# Side-chain swaps in a minibinder against a Caulobacter DUF4272 protein

The target was a DUF4272 domain-containing protein from Caulobacter.

Target sequence: MNLEDDFPPDEIRLPEEVARSALALFATTGVAFGADRDEVIDWLRENGLWAELSPMELAFLENPSPPEKVIVDRGWDSESLMVLAWALGHVSQLPAADEQCELGQLGDAFPPFADISAHAFIADARLRPDTELQQLQEECFHLHAEGRNARLQNRAPRKAVNIEIIQERHRAINWVNGYDSAPWDEVTSDT

Starting binder: SEIEEAKKEIKEIAKDYWDEDDTPDELASKLAEELSGEDKMRLSFKIARLRKLAKEEEEREKKK

Predicted complex (target, then binder):
């Protein structure tokens, strides 16, 4: 008998749950890059997404004058957003782990820039096959570990990776795959 | 009108890409090709507002 196997496996998030989180993240990232905070808040409320904000996302949007460090941190959410968009099938290929994402890739698929309602975006949501989601998680784990080890050892990484990029992508795919069933603000990217 | 105010806000940001004859979808398509992802994020919610206002105007005209 193997008692350590009694823990339930992580459960991949439902597609609509990922879509709701992606829209909330799109909105908060938008403000970090200069979208009008009041317009974004109005949009979230009009579309029933205000309650979807994580505590950190809510705190960011409610502060009219956030510190620069907070704005920068929310700007890194663009890497997490790209993973959610990829998982939903709206981005065909993530950039290399040492190349920052291009937010322009999202505009054709994401409301409100795209002419699709938030409701339809959520209702139509589908995820990539479980094997692809789990494969990305494993890849992110190994790239993140290499990036962290290289930094600790004050050397160049053996693989093309930027730790600031990969840590955000790793956290996002962990959340998609239900790691520890952690909510968005609490999901970790252990290596 | 609210439509005119929304267009003015977008025009101030979009500048040379603005065309009075563009529908919101035509404007969005043009901006997708010309603007950085950051500028798209900045305008995204203004374009959404313009689409909403235009749709509301169409619905008012259809109910006559």
């Amino acid at each position: 008998m193997n008692l350590e196997d009694d823990f339930p496996p992580d459960e991949i998030r439902l597609p609509e749950e990922v879509a709701r989180s992606a829209l909330a993240l799109f909105a908060t990232t938008g403000v970090a890059f200069g979208a009008d905070r009041d317009e974004v808040i109005d949009w979230l409320r009009e579309n029933g997404l205000w309650a979807e904000l994580s505590p950190m996302e809510l705190a960011f949007l409610e502060n009219p004058s956030p510190p620069e460090k907070v704005i920068v941190d929310r700007g890194w959410d663009s890497e997490s957003l790209m993973v959610l968009a990829w998982a939903l099938g709206h981005v065909s290929q993530l950039p290399a782990a040492d190349e920052q994402c291009e937010l322009g890739q999202l505009g054709d698929a994401f409301p409100p820039f795209a002419d699709i309602s938030a409701h339809a975006f959520i209702a139509d949501a589908r995820l990539r096959p479980d094997t692809e989601l789990q494969q990305l998680q494993e890849e992110c784990f190994h790239l993140h570990a290499e990036g962290r080890n290289a930094r600790l050892q004050n050397r160049a990484p053996r693989k093309a990776v930027n730790i600031e990029i990969i840590q955000e992508r790793h956290r996002a795919i962990n959340w998609v795959n239900g790691y520890d069933s952690a909510p968005w603000d609490e999901v970790t990217s252990d290596t | 009108s609210e439509i005119e105010e929304a267009k003015k806000e977008i025009k101030e940001i979009a500048k040379d890409y603005w065309d009075e004859d563009d529908t919101p979808d035509e404007l969005a398509s043009k901006l997708a090709e010309e603007l950085s992802g950051e500028d798209k994020m900045r305008l995204s919610f203004k374009i959404a507002r313009l689409r909403k206002l235009a749709k509301e105007e169409e619905e008012r005209e259809k109910k006559k």

Every structure and binding outcome here was predicted by computation, and none was measured.

## 1. D25G + F45R

D25G + F45R yielded a binder predicted to grip the target far less firmly than its parent, the starting design. Binder F45, on helix 3, had rested against target F26, A27, A35, V40, W43 and P112, while D25, on helix 2, had sat near the like-charged target D115. The mutant could not be placed reliably. Putting a charge into that hydrophobic patch was the likelier cause, and both swaps were dropped.

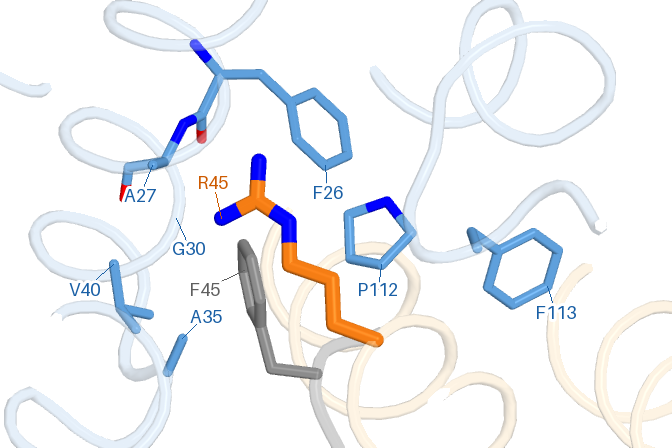
F45R overlaid on the parent's pose near target F26, V40 and P112, with the old side chain gray, the new one orange and target residues blue. Each close-up shows one of several predicted models, with close polar atoms joined by dashes; the text counts only contacts that most of the models share.

## 2. D25S + A48G

Predicted consequence of D25S + A48G: strengthened binding. Serine at binder position 25 made no lasting contact, but it removed an acid from beside target D115, plausibly easing repulsion. On helix 3, G48 only grazed target P112, which alanine had packed against. Binder K40 also gained a salt bridge to target D108. Neither swap could be credited alone, and the mutant became the parent.

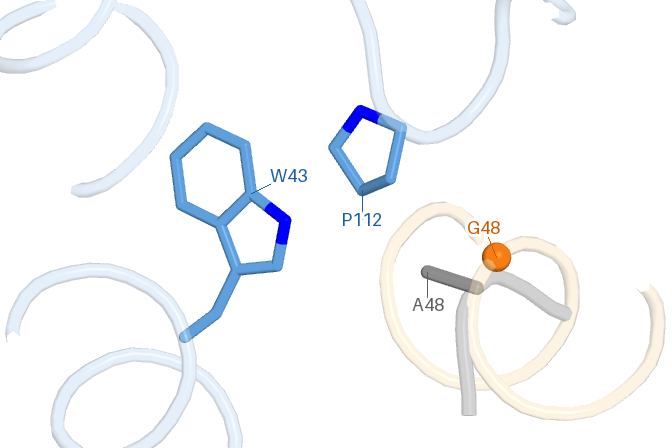
A48G beside target W43 and P112.

## 3. M41L + F45S

After M41L + F45S, the binder was predicted to bind much more loosely. These helix 3 residues had covered neighboring hydrophobic surfaces: M41 touched target F26, T29 and L106, and F45 touched a patch including target F26, V40, W43 and P112. No convincing pose emerged. A small, polar serine probably could not replace the ring, though the branched leucine may also have fitted poorly. The parent stayed.

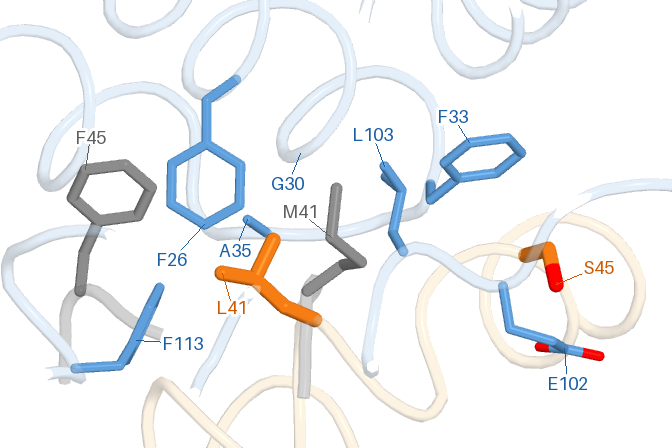
M41L + F45S with target F26, G30, F33 and L103.

## 4. P24G + G37D + K40F

P24G + G37D + K40F vs. the parent: stronger, by prediction. On helix 3, binder F40 gave up lysine's salt bridge to target D108 but spread across target F26, L103, G104, L106, G107 and F113. Glycines leave a helix surface exposed, which can suit a flat ring. Binder D37 packed against target F33 and L103 and hydrogen-bonded to the L103 backbone, where glycine had made only glancing contact. Position 24, on helix 2, had no steady contact before or after. The broader packing plausibly helped, and all three swaps were carried forward.

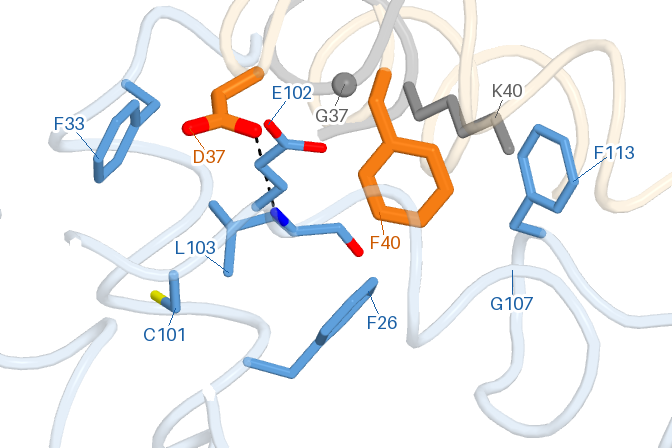
K40F and G37D near target F26, F33, L103, G107 and F113.

## 5. L27A + R42S

L27A + R42S gave a binder expected to hold the target about as firmly as the parent did. On helix 2, A27 lost leucine's contact with target F113. On helix 3, S42 merely brushed target A35, whereas arginine had lain against target G34. Both original contacts therefore seemed dispensable, but with no gain the parent was retained.

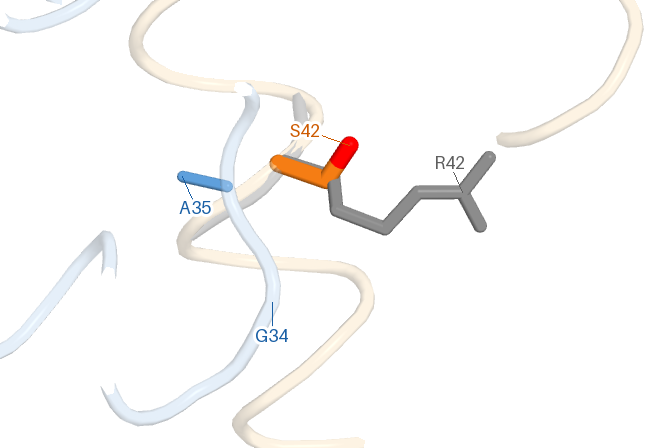
R42S beside target G34 and A35.

## 6. G24W + D37Y

Computed consequence of G24W + D37Y: weakened binding. Binder W24 found no steady contact. Y37 still touched target F33 and L103, but its hydrogen bonding shifted from the backbone of target L103 to that of C101 and E102. Elsewhere, binder S29 lost its hydrogen bond to target D108, and binder A32 left target G104. The added bulk may have displaced helix 2, and the mutant was set aside.

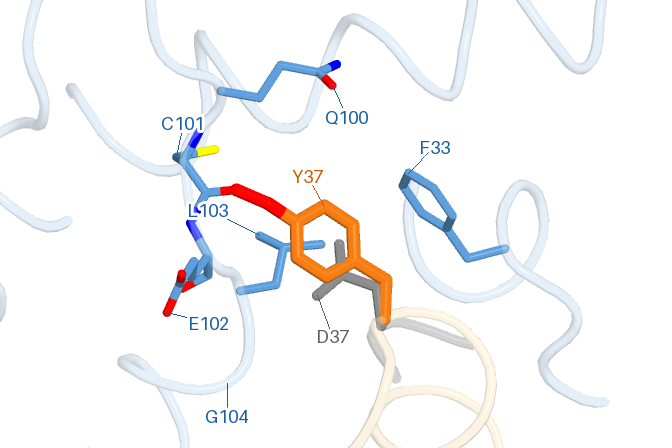
D37Y with target F33, C101, E102 and L103.

## 7. L27K + S29Y + S44W

After L27K + S29Y + S44W, the binder was predicted to bind far more loosely. On helix 3, S44 had fitted against target F26 and F113. Tryptophan reached further, to target L106, G107, F110, P111 and P112, but binder F40 lost target F26 and binder A32 lost target G104 and F113. On helix 2, K27 and Y29 gave up the contacts with target F113 and D108, respectively. The large ring may have crowded its neighbors out of place. None of the swaps was kept.

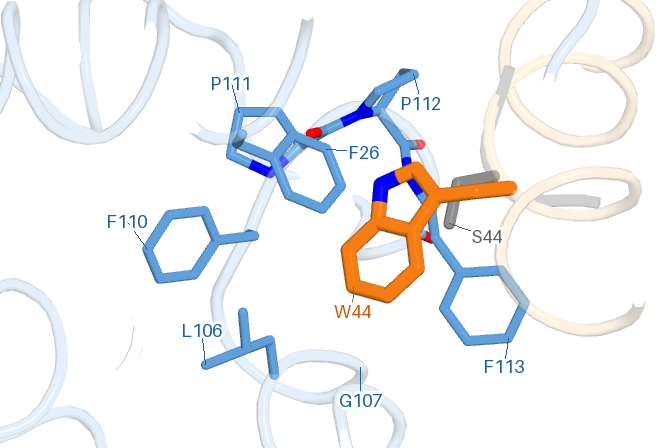
S44W among target F26, L106, F110, P112 and F113.

## 8. L27Q + D37A

L27Q + D37A vs. the parent: roughly equivalent in predicted binding. Binder Q27 let go of target F113. A37 still touched target F33 but lost both the packing and the backbone hydrogen bond to target L103. This suggested that aspartate was not essential at position 37, and that F40 may have mattered more in mutant 4. The parent was unchanged.

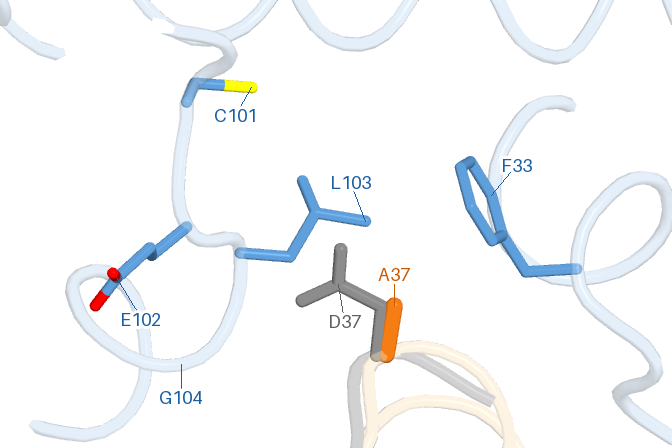
D37A near target F33, L103 and G104.

## 9. L27M + M41E + S44M

L27M + M41E + S44M produced a binder modelled as gripping far less firmly than the parent, with no dependable pose. Binder M41 had packed against target F26, T29, G30, F33 and L103, a largely nonpolar setting where a carboxylate would be costly to bury. Binder L27 and S44 had both touched target F113, and a longer side chain at 44 could have added crowding. The causes could not be separated, and the mutant was discarded.

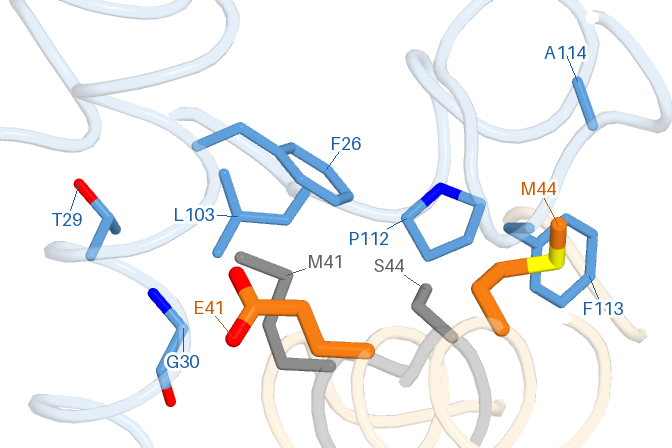
M41E and S44M overlaid on the parent's pose near target F26, T29, L103 and F113.

## 10. F45M + K46R

Expected consequence of F45M + K46R: weakened binding. Binder M45 kept target V40, W43 and P112 but no longer reached target F26 and A27. Next to it on helix 3, R46 preserved lysine's salt bridge to target E39. The loss therefore pointed toward position 45, where even a hydrophobic replacement seemed to fill the site less well than phenylalanine. The parent stood.

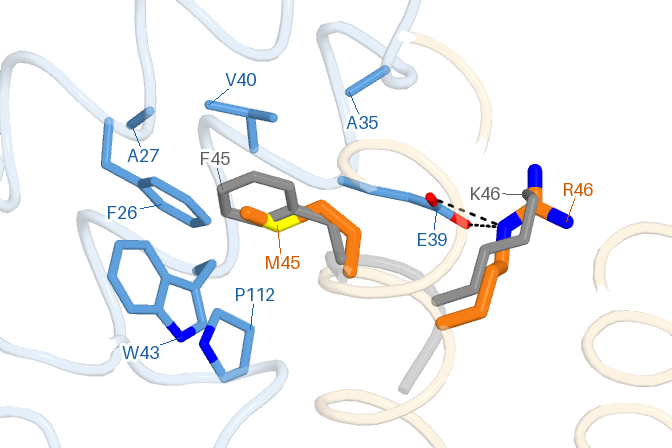
F45M + K46R with target F26, A27, E39, V40 and W43.

## 11. A28F + R51N

After A28F + R51N, the binder was predicted to bind tighter. On helix 2, A28 had lacked a steady contact, whereas F28 lay across target G104, G107, D108 and F113. On helix 3, R51 had formed a salt bridge to target D115 and hydrogen bonds to the backbone of target P112, F113 and A114. N51 barely reached P112.

Target D115 instead took hydrogen bonds from binder T23, in the loop before helix 2, and from the backbone of binder G24. The start of a helix offers free backbone NH groups that suit an aspartate. The new ring and this exchange of partners may both have helped, and the mutant became the parent.

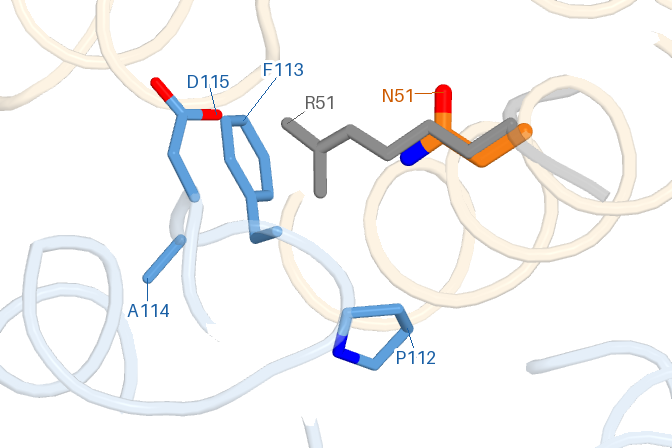
R51N beside target P112, F113, A114 and D115.

## 12. T23S + N51R

T23S + N51R vs. the parent: weaker in the prediction. Binder R51 regained its backbone hydrogen bonds and its salt bridge to target D115. However, binder S23 lacked threonine's contacts with D115, and binder G24 and S25 lost hydrogen bonds to it too. The restored salt bridge apparently did not make up for that network, so neither swap was adopted.

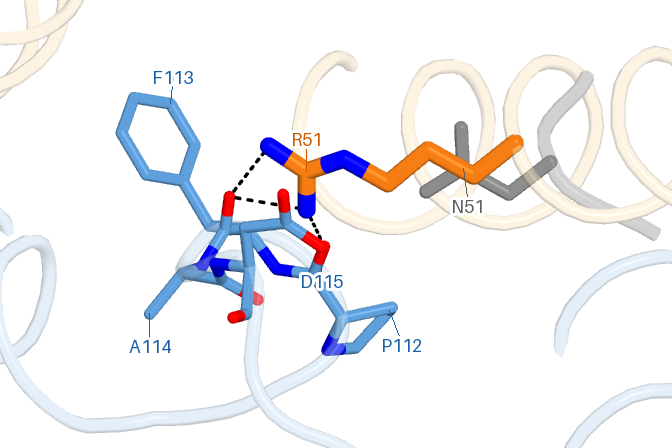
N51R with target P112, F113, A114 and D115.

## 13. T23H + S25H + K46Y

T23H + S25H + K46Y yielded a binder expected to grip far less firmly than the parent, and its position on the target was unresolved. The small hydroxyl side chains of binder T23 and S25 had both hydrogen-bonded to target D115, and histidines were perhaps too bulky for that arrangement. Tyrosine also removed the charge that had paired binder K46 with target E39. Either loss could have mattered, and the parent was kept.

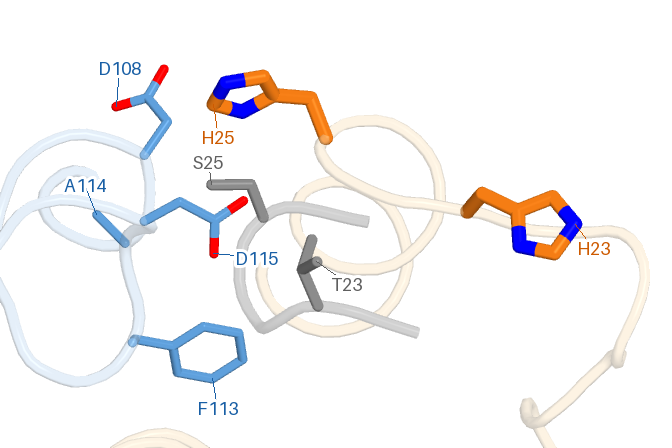
S25H and T23H overlaid on the parent's pose near target D108, F113 and D115.

## 14. F28L + D37H + S44V

Modelled consequence of F28L + D37H + S44V: greatly weakened binding. Binder L28 kept only target F113, losing G104, G107 and D108. H37 still packed against target F33 and L103 but moved its hydrogen bond to the target C101 backbone. V44 added contact with target P112. Meanwhile, binder T23 and G24 lost their bonds to target D115. Losing the flat ring, or adding a branched side chain at position 44, may have unseated helix 2. The swaps were dropped.

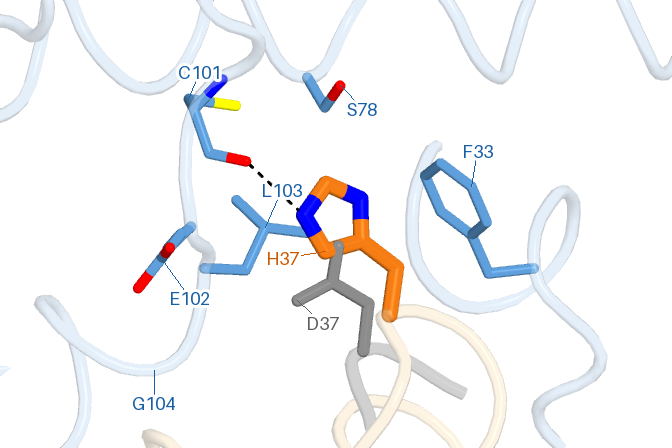
D37H near target F33, C101 and L103.

## 15. S25N + F40S + S44Y

After S25N + F40S + S44Y, the binder was expected to bind more loosely. Binder S40 only skimmed target G104, giving up phenylalanine's broad hydrophobic contact. Y44 covered part of that surface, at target G104, G107 and F113, but lost serine's contact with target F26. N25 stayed on target D115 and added a hydrogen bond to the target D108 backbone. Tyrosine at 44 appeared to be an incomplete substitute for the ring at 40, and the parent remained.

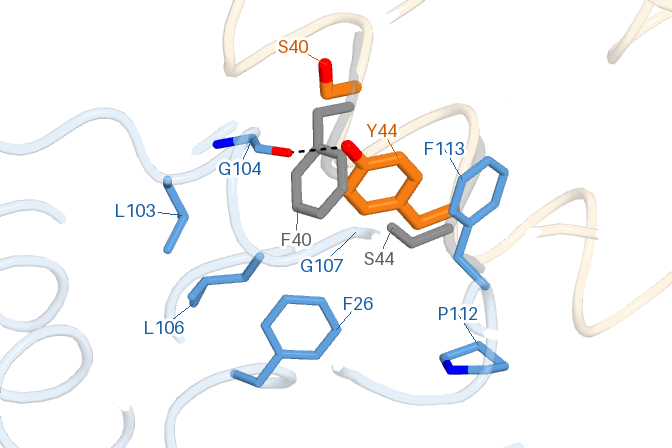
S44Y and F40S among target F26, L103, G104, G107 and F113.

## 16. E26Q + N51R

E26Q + N51R vs. the parent: predicted to be weaker. Binder position 26, on helix 2, made no steady contact in either form. R51 again bonded to target D115 and the nearby backbone, and binder T23 and G24 again lost D115, this time with the threonine intact. Together with mutant 12, this suggested that arginine competed with the start of helix 2 for that aspartate. The mutant was not kept.

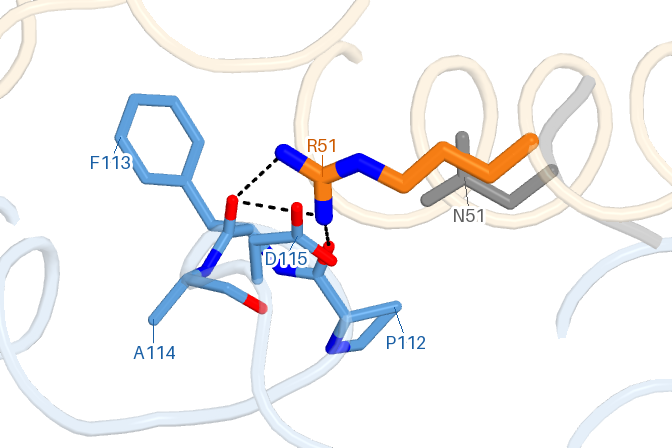
N51R beside target P112, F113, A114 and D115.

## The best design and what the target wants

The best design was mutant 11, which carried P24G + D25S + A28F + G37D + K40F + A48G + R51N. It had a confidently modelled interface and was predicted to bind far better than the starting design.

Final binder: SEIEEAKKEIKEIAKDYWDEDDTGSELFSKLAEELSDEDFMRLSFKIGRLNKLAKEEEEREKKK

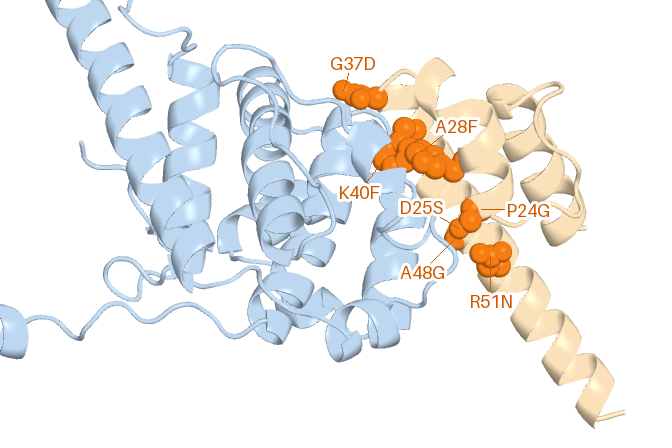
The whole final complex, with the target pale blue, the binder pale orange and side chains that differ from the start as orange spheres.

The predictions favored a hydrophobic core with three phenylalanines. Binder F45 filled the patch around target F26, V40, W43 and P112, while binder F28 and F40 covered target G104, G107 and F113. Binder M41 added flexible nonpolar packing against target F26, T29, G30 and L103. Every mutant with a larger residue in place of binder S44 fared worse, so a small side chain looked safest there. Because all swaps came in groups, these preferences remain inferences.

At the edge, the predictions favored giving target D115 small hydrogen-bond donors, binder T23 and S25 plus the G24 backbone, with a short residue such as asparagine at 51. A positive side chain at binder 46 paired with target E39. Binder positions 27, 37 and 42 tolerated some smaller or polar replacements.

The predictions argued against charged or small polar residues in place of the core hydrophobics, an acid facing target D115, bulk at binder positions 23 and 44, and an arginine at binder 51 once the start of helix 2 held D115.